# Designing a nanobody against a Rieske domain protein

The target is a Rieske (2Fe-2S) iron-sulfur domain protein from Planctomycetota. Its binding site combines hydrophobic strand residues with neighboring loops that offer acidic side chains and exposed backbone.

Target sequence: MSSPNSSERTNPESPLGCGDDAVGPNGAPWRTVARVGEIAPATGKGFVVEGRLVAVFFDGSAHYAIDDFCPHQGAELHDGLVFDQSVTCRHHGWRFCLKTGRWIDGRRDGVEAYPVRVVGDEIQVAVPSS

Starting nanobody (VHH) sequence: EVQLLESGGGEVQPGGSLRLSCAASGFTFSIWPMSWYRQAPGKQREWVSVIHSSGTLFYAESVKGRFTISRDNAKNTLYLQMSSLRAEDTAVYYCAKPYRDGKGRQSYYWGQGTLVTVKP

A model of the two together, with the target as the first chain:
Amino acid sequence: MSSPNSSERTNPESPLGCGDDAVGPNGAPWRTVARVGEIAPATGKGFVVEGRLVAVFFDGSAHYAIDDFCPHQGAELHDGLVFDQSVTCRHHGWRFCLKTGRWIDGRRDGVEAYPVRVVGDEIQVAVPSS
Amino acid sequence: EVQLLESGGGEVQPGGSLRLSCAASGFTFSIWPMSWYRQAPGKQREWVSVIHSSGTLFYAESVKGRFTISRDNAKNTLYLQMSSLRAEDTAVYYCAKPYRDGKGRQSYYWGQGTLVTVKP
Repeated sequence: MSSPNSSERTNPESPLGCGDDAVGPNGAPWRTVARVGEIAPATGKGFVVEGRLVAVFFDGSAHYAIDDFCPHQGAELHDGLVFDQSVTCRHHGWRFCLKTGRWIDGRRDGVEAYPVRVVGDEIQVAVPSS
Repeated sequence: EVQLLESGGGEVQPGGSLRLSCAASGFTFSIWPMSWYRQAPGKQREWVSVIHSSGTLFYAESVKGRFTISRDNAKNTLYLQMSSLRAEDTAVYYCAKPYRDGKGRQSYYWGQGTLVTVKP
């Protein structure tokens, strides 16, 4: 029985990726976007990940990742008002669920939400290629 | 119909400068984020920079400090000022506007591109 033991965050390579953390639940590879603490509570930051505009939010408890533009008029979402697991677009007040990306007040699908995790002090997102 | 037309490419010596322009039409330019991408021969298209309607902007690490993205909303034009050009910057440069495709996924409208060649 051997334990991977390192102060580095390197995992042993898995031949097939089964049961390891190489990809998120959506099949996309994890990418580090920030370190814990770089996104203040009730705020977000914008990133470009795998060619997509992605906003990552911290509500004080958990991190969330969604598309970083409002489908209505293209406004960035990363600087929207974060409240009650939602973000409100600054321009027209559309609200999106941070967990699912759904437009809360309407019938349309909203925006895409992406898996997020924290590994050590790294905030990682799994974003399919654009 | 969204139309994006890049211009300003050409040949330049290492260390030189070029300014790329992208004329946009068919949408309300001033409210959308706009991006530059590039594709070197034999490589995948890669992101270079984005500018949001607010003026918030980001750059790929490989171009930070050398490239400046800007926009003129009155002229519906996106710009990329490139300086300190290197051979690795040789590529076709594309203007890009995001949208959500029929499956709700983030995608882009692309221009036809403008070639930048940095001679060795």

Numbering runs sequentially along each chain rather than by an antibody scheme, and all mutations are in the binder. Every structure and binding change here is computed, not measured.

## Trial 1: His52Leu

His52, in CDR2 of the starting design, rests against target Glu76. The sequence containing His52Leu is predicted to bind more loosely, so the start remains the running best. No reliable pose emerges, but leucine may be a poor neighbor for an acidic side chain.

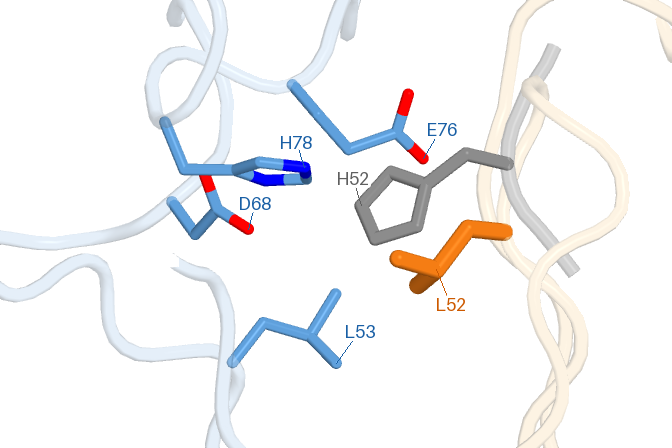
His52Leu, with the old side chain gray, the new one orange, and target Leu53, Asp68, Glu76 and His78 blue. Throughout, dashed lines are the polar contacts of just the one model drawn; the text follows the consensus of the predictions, so the two can differ.

## Trial 2: Ser54Ala + Phe58Tyr + Ser107Asn

In CDR2, Ser54 hydrogen-bonds to target Glu76 and Phe58 lies against target Gly46; Ser107 in CDR3 has no steady partner. Calculations indicate that the combination is roughly neutral, and it is not kept. Ala54 bonds to Glu76 through its backbone, Tyr58 adds a bond to the Gly46 backbone, and Asn107 remains unengaged. These changes may be minor or may cancel.

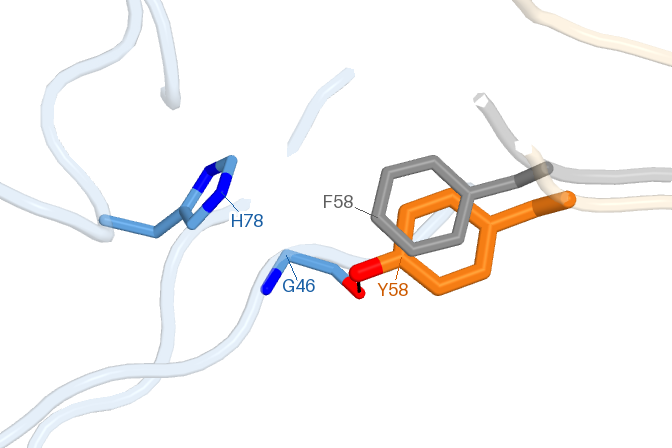
Phe58Tyr with target Gly46 and His78.

## Trial 3: His52Asn + Gln106Met + Tyr108Gln

His52 touches target Glu76. In CDR3, Gln106 sits against target Arg52, Leu53 and Phe69, hydrogen-bonding to target Asp67 and the Leu53 backbone, while Tyr108 bonds to the backbone of target Gly51. The modelled complex is likely far looser than with the running best, which stays. Without a dependable pose, the loss cannot be traced to any one mutation.

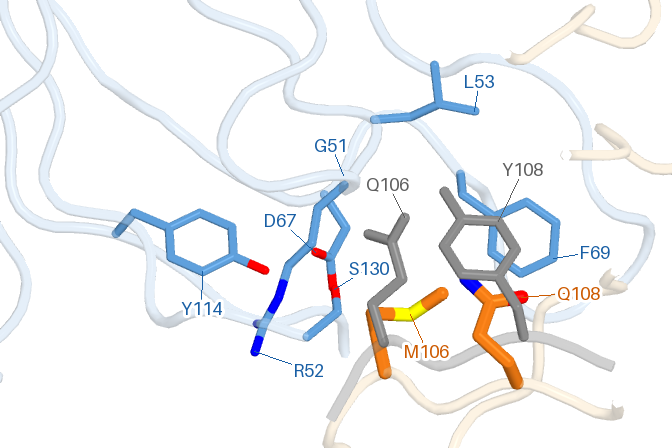
Gln106Met + Tyr108Gln with target Gly51, Arg52, Leu53, Asp67 and Phe69.

## Trial 4: Ile31Asn

Ile31, in CDR1, leans on target Gln73. Predicted binding moves sharply upward, making this the running best. Asn31 hydrogen-bonds to the Gln73 backbone, pairs backbone to backbone with target Ala75, and touches target His91. A small amide probably suits this loop's exposed backbone better than a branched hydrocarbon. Nearby, binder Ser53 gains bonds to target Glu76 and Arg90, while binder Ser54 loses its bond to Glu76.

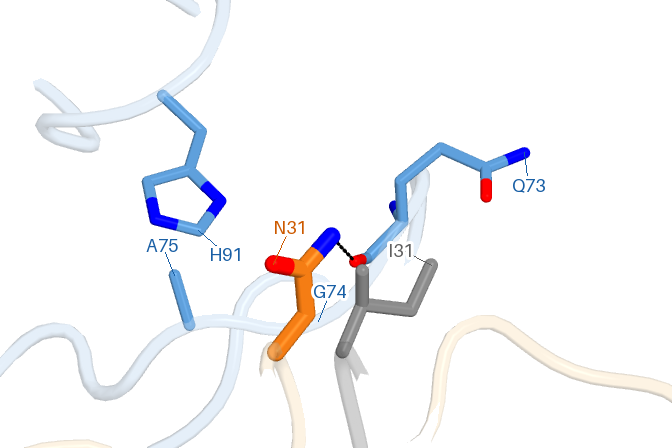
Ile31Asn with target Gln73, Gly74, Ala75 and His91.

## Trial 5: Asn31Ile + Pro98Ile + Arg105Lys

Asn31 holds the target backbone at Gln73 and Ala75. In CDR3, Pro98 contacts target Leu53 and Phe69, and Arg105 grazes target Glu112. This sequence is predicted to bind much more loosely and is dropped. Ile98 keeps proline's partners and Lys105 forms a salt bridge with Glu112, but Ile31 loses both hydrogen bonds. That loss plausibly contributes, given trial 4, although the other mutations may too.

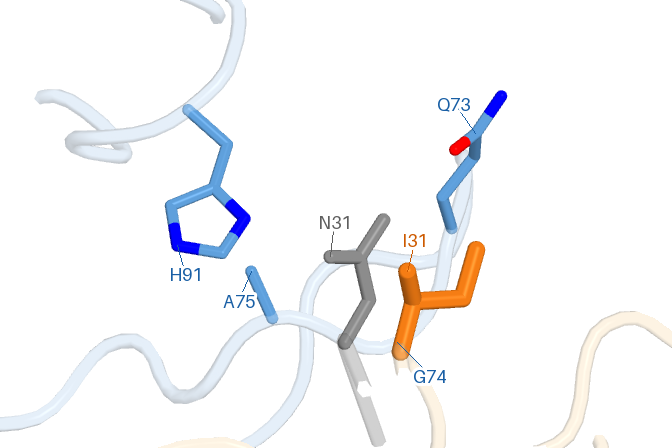
Asn31Ile with target Gln73, Gly74, Ala75 and His91.

## Trial 6: Trp32Gln

Trp32, in CDR1, spans target Phe69, Gln73 and Gly74. Calculations indicate that Trp32Gln strongly disfavors complex formation, so tryptophan stays. Gln32 bonds to the Gln73 backbone, but the packing disappears, as do the two hydrogen bonds of binder Asn31. The broad indole ring probably both covers the target loop and steadies its own neighbor.

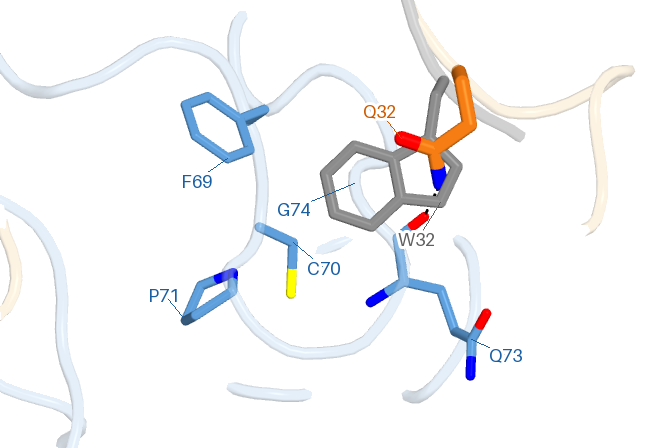
Trp32Gln with target Phe69, Pro71, Gln73 and Gly74.

## Trial 7: Ser54His

Ser54 now only brushes target Glu76. The modelled complex bearing Ser54His is likely no different in strength from the running best, so serine is retained. His54 just reaches target Glu76 and Asp79, suggesting a peripheral, tolerant position.

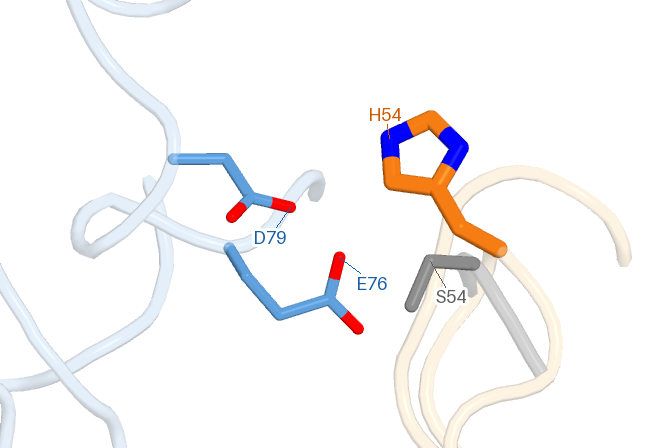
Ser54His with target Glu76 and Asp79.

## Trial 8: Gln106Arg

Gln106 nestles among target Arg52, Leu53 and Phe69, bonding to target Asp67 and the Leu53 backbone. Predicted binding moves steeply downward, and the mutation is discarded. Arg106 makes a salt bridge with Asp67, but loses Leu53 and brings a positive charge close to Arg52. Repulsion and the missing backbone bond may outweigh the new ion pair.

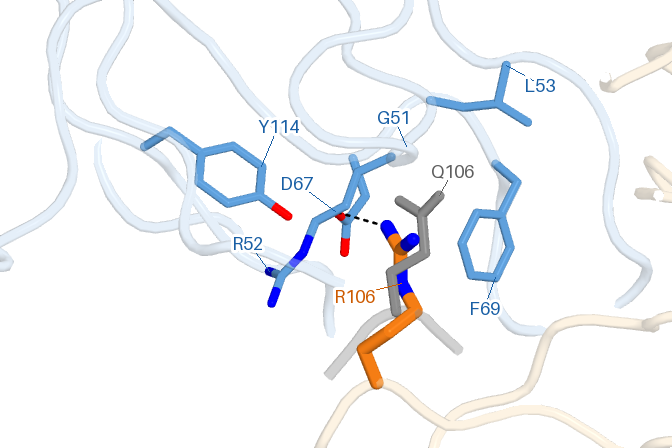
Gln106Arg with target Arg52, Leu53, Asp67 and Phe69.

## Trial 9: Gln106Met

The same glutamine, with its two hydrogen bonds, gives way to a nonpolar residue of similar size. The sequence containing Gln106Met is predicted to bind far more loosely and is not kept. Met106 touches target Arg52 and Phe69 but makes neither bond. Since methionine is uncharged, repulsion cannot explain both results here; losing the hold on target Leu53 is a plausible shared cause.

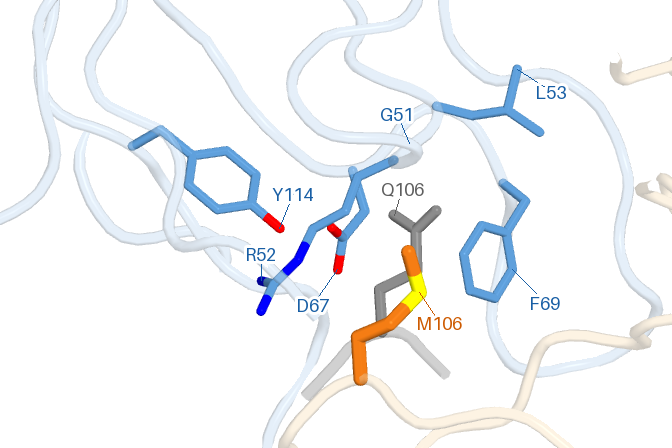
Gln106Met with target Arg52, Leu53, Asp67 and Phe69.

## Trial 10: Arg105Lys

Arg105 makes only glancing contact with target Glu112. Calculations indicate that Arg105Lys is about neutral toward complex formation, leaving the running best unchanged. Lys105 forms a salt bridge with Glu112, but its benefit may be offset by the cost of pulling water away from both charges.

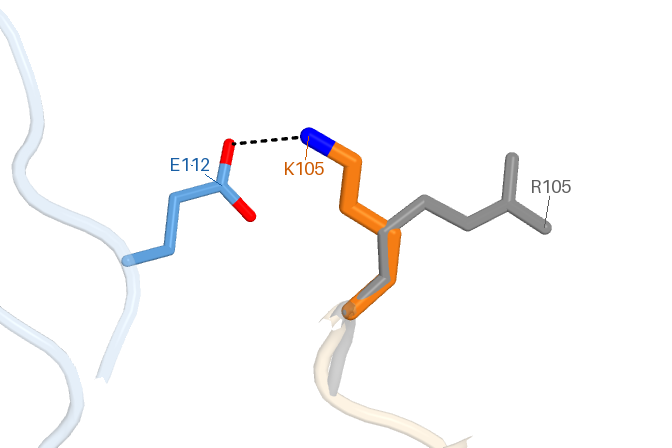
Arg105Lys with target Glu112.

## Trial 11: Arg100Gln

Arg100, in CDR3, lies along target Pro71, Gly110 and Val111 and bonds to the Gly110 backbone. The modelled complex bearing Arg100Gln is likely tighter, and this variant becomes the running best. Gln100 keeps the Pro71 contact and the backbone bond but adds nothing, so contacts do not explain the gain. A neutral amide may be easier to bury than a charge.

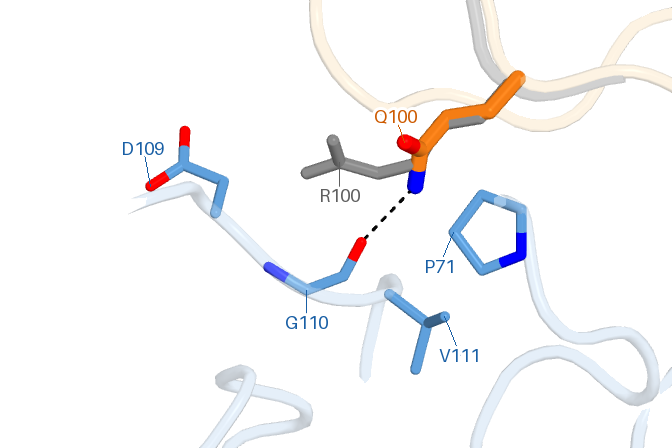
Arg100Gln with target Pro71, Asp109, Gly110 and Val111.

## Trial 12: Asn31Ile

Asn31 still bonds to the target backbone at Gln73 and Ala75 and touches target His91. Predicted binding moves downward, so asparagine stays. Ile31 retains the Ala75 bond and rests on Gln73, but loses the Gln73 bond and the His91 contact. This supports the inference that the polar side chain itself matters.

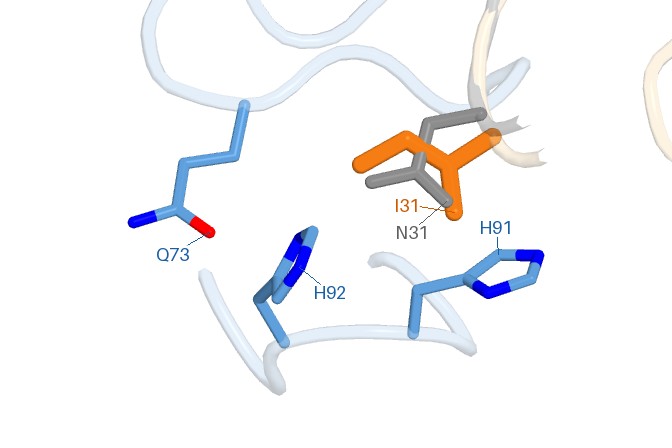
Asn31Ile with target Gln73, His91 and His92.

## Trial 13: Gly104Met + Gln106Tyr + Tyr108Lys

In CDR3, Gly104 skims target Asp67 and Glu112, Gln106 bonds to target Asp67 and Leu53, and Tyr108 bonds to the backbone of target Gly51. The sequence containing all three mutations is predicted to bind more tightly and becomes the running best.

The pose shifts. Met104 lies against target Arg102, Asp109 and Gly110 and pairs backbones with Glu112. Tyr106 contacts target Arg52, Leu53, Asp67 and Phe69, bonds through its own backbone to Glu112, and preserves the Leu53 backbone bond that arginine and methionine lose. Lys108 bonds to the backbone of target Ser130. Binder Asn31 also trades its earlier contacts for packing and a bond with the side chain of target Gln73. Broader CDR3 packing may explain the gain, but no single mutation can be credited.

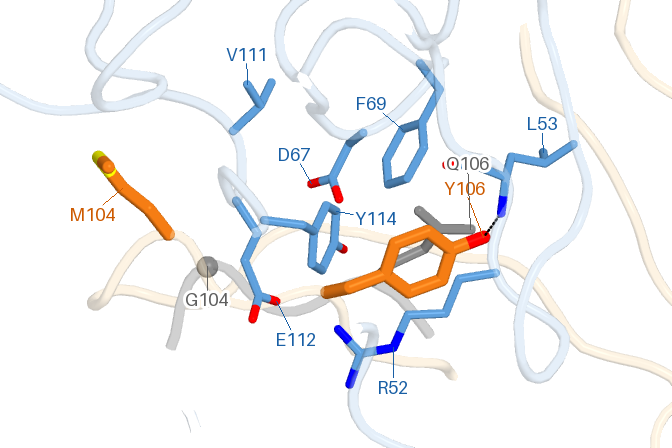
Gly104Met + Gln106Tyr with target Arg52, Leu53, Asp67, Phe69 and Glu112.

## Trial 14: Trp32Glu

Trp32 now covers target Phe69, Pro71, Gln73 and Gly74. Calculations indicate that Trp32Glu strongly disfavors complex formation, so it is set aside. The variant cannot be placed reliably. Like glutamine, glutamate probably offers too little nonpolar surface, and burying its charge could add a further cost.

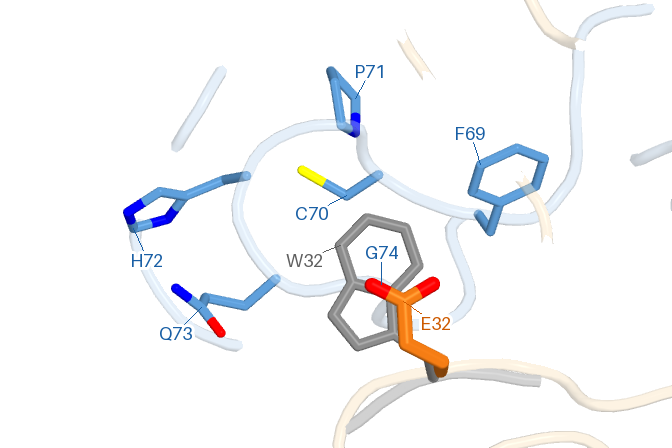
Trp32Glu, laid onto the earlier design's pose, with target Phe69, Pro71, Gln73 and Gly74.

## Trial 15: Asn31Pro + Trp32Pro + Tyr99Phe

Asn31 bonds to target Gln73, Trp32 covers the same loop, and Tyr99 in CDR3 grazes target Phe69. The modelled complex is likely far looser than with the running best, which stands. The pose shifts, Pro31 scarcely reaches Gln73, and neither Pro32 nor Phe99 holds a steady contact. Losing tryptophan probably contributes, and consecutive prolines may distort CDR1, but these effects cannot be separated.

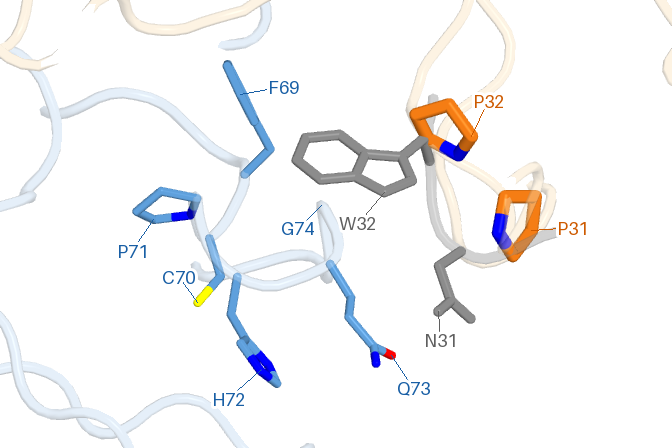
Asn31Pro + Trp32Pro with target Phe69, Pro71, Gln73 and Gly74.

## The overall best

The trial 13 design ranks highest, with far stronger predicted binding than the start and a confidently modelled interface. It carries Ile31Asn + Arg100Gln + Gly104Met + Gln106Tyr + Tyr108Lys.

Final sequence: EVQLLESGGGEVQPGGSLRLSCAASGFTFSNWPMSWYRQAPGKQREWVSVIHSSGTLFYAESVKGRFTISRDNAKNTLYLQMSSLRAEDTAVYYCAKPYQDGKMRYSKYWGQGTLVTVKP

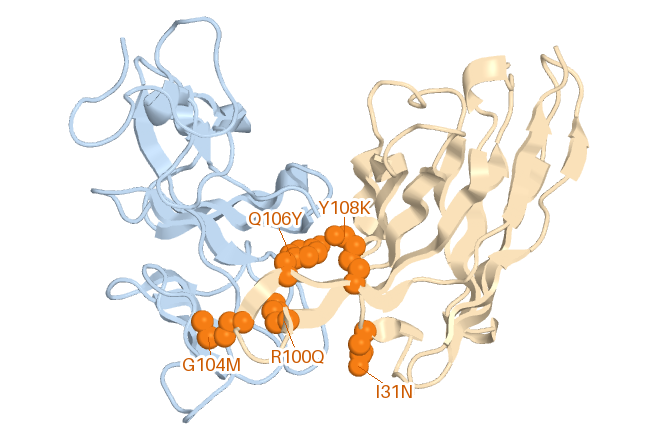
The whole final complex, target pale blue and binder pale orange, with side chains that differ from the start as orange spheres.

## What this target wants

The predictions favor a binder that covers target Leu53 and Phe69 and hydrogen-bonds to the surrounding backbone. In CDR1, that means a small amide at 31 and a large aromatic at 32. In CDR3, they favor glutamine over arginine at 100, and a residue at 106 that both packs and bonds to the target's Leu53 backbone: glutamine, or tyrosine together with Met104 and Lys108. Binder Pro33, Tyr37, Trp47, Val50, His52, Phe58 and Pro98 supply supporting contacts, while positions 54 and 105 tolerate the substitutions tried.

The predictions argue against isoleucine at 31, replacing Trp32 with smaller polar residues, leucine at 52, and arginine or methionine at 106. They also caution against assuming that an added salt bridge or hydrogen bond helps, especially when existing packing is lost.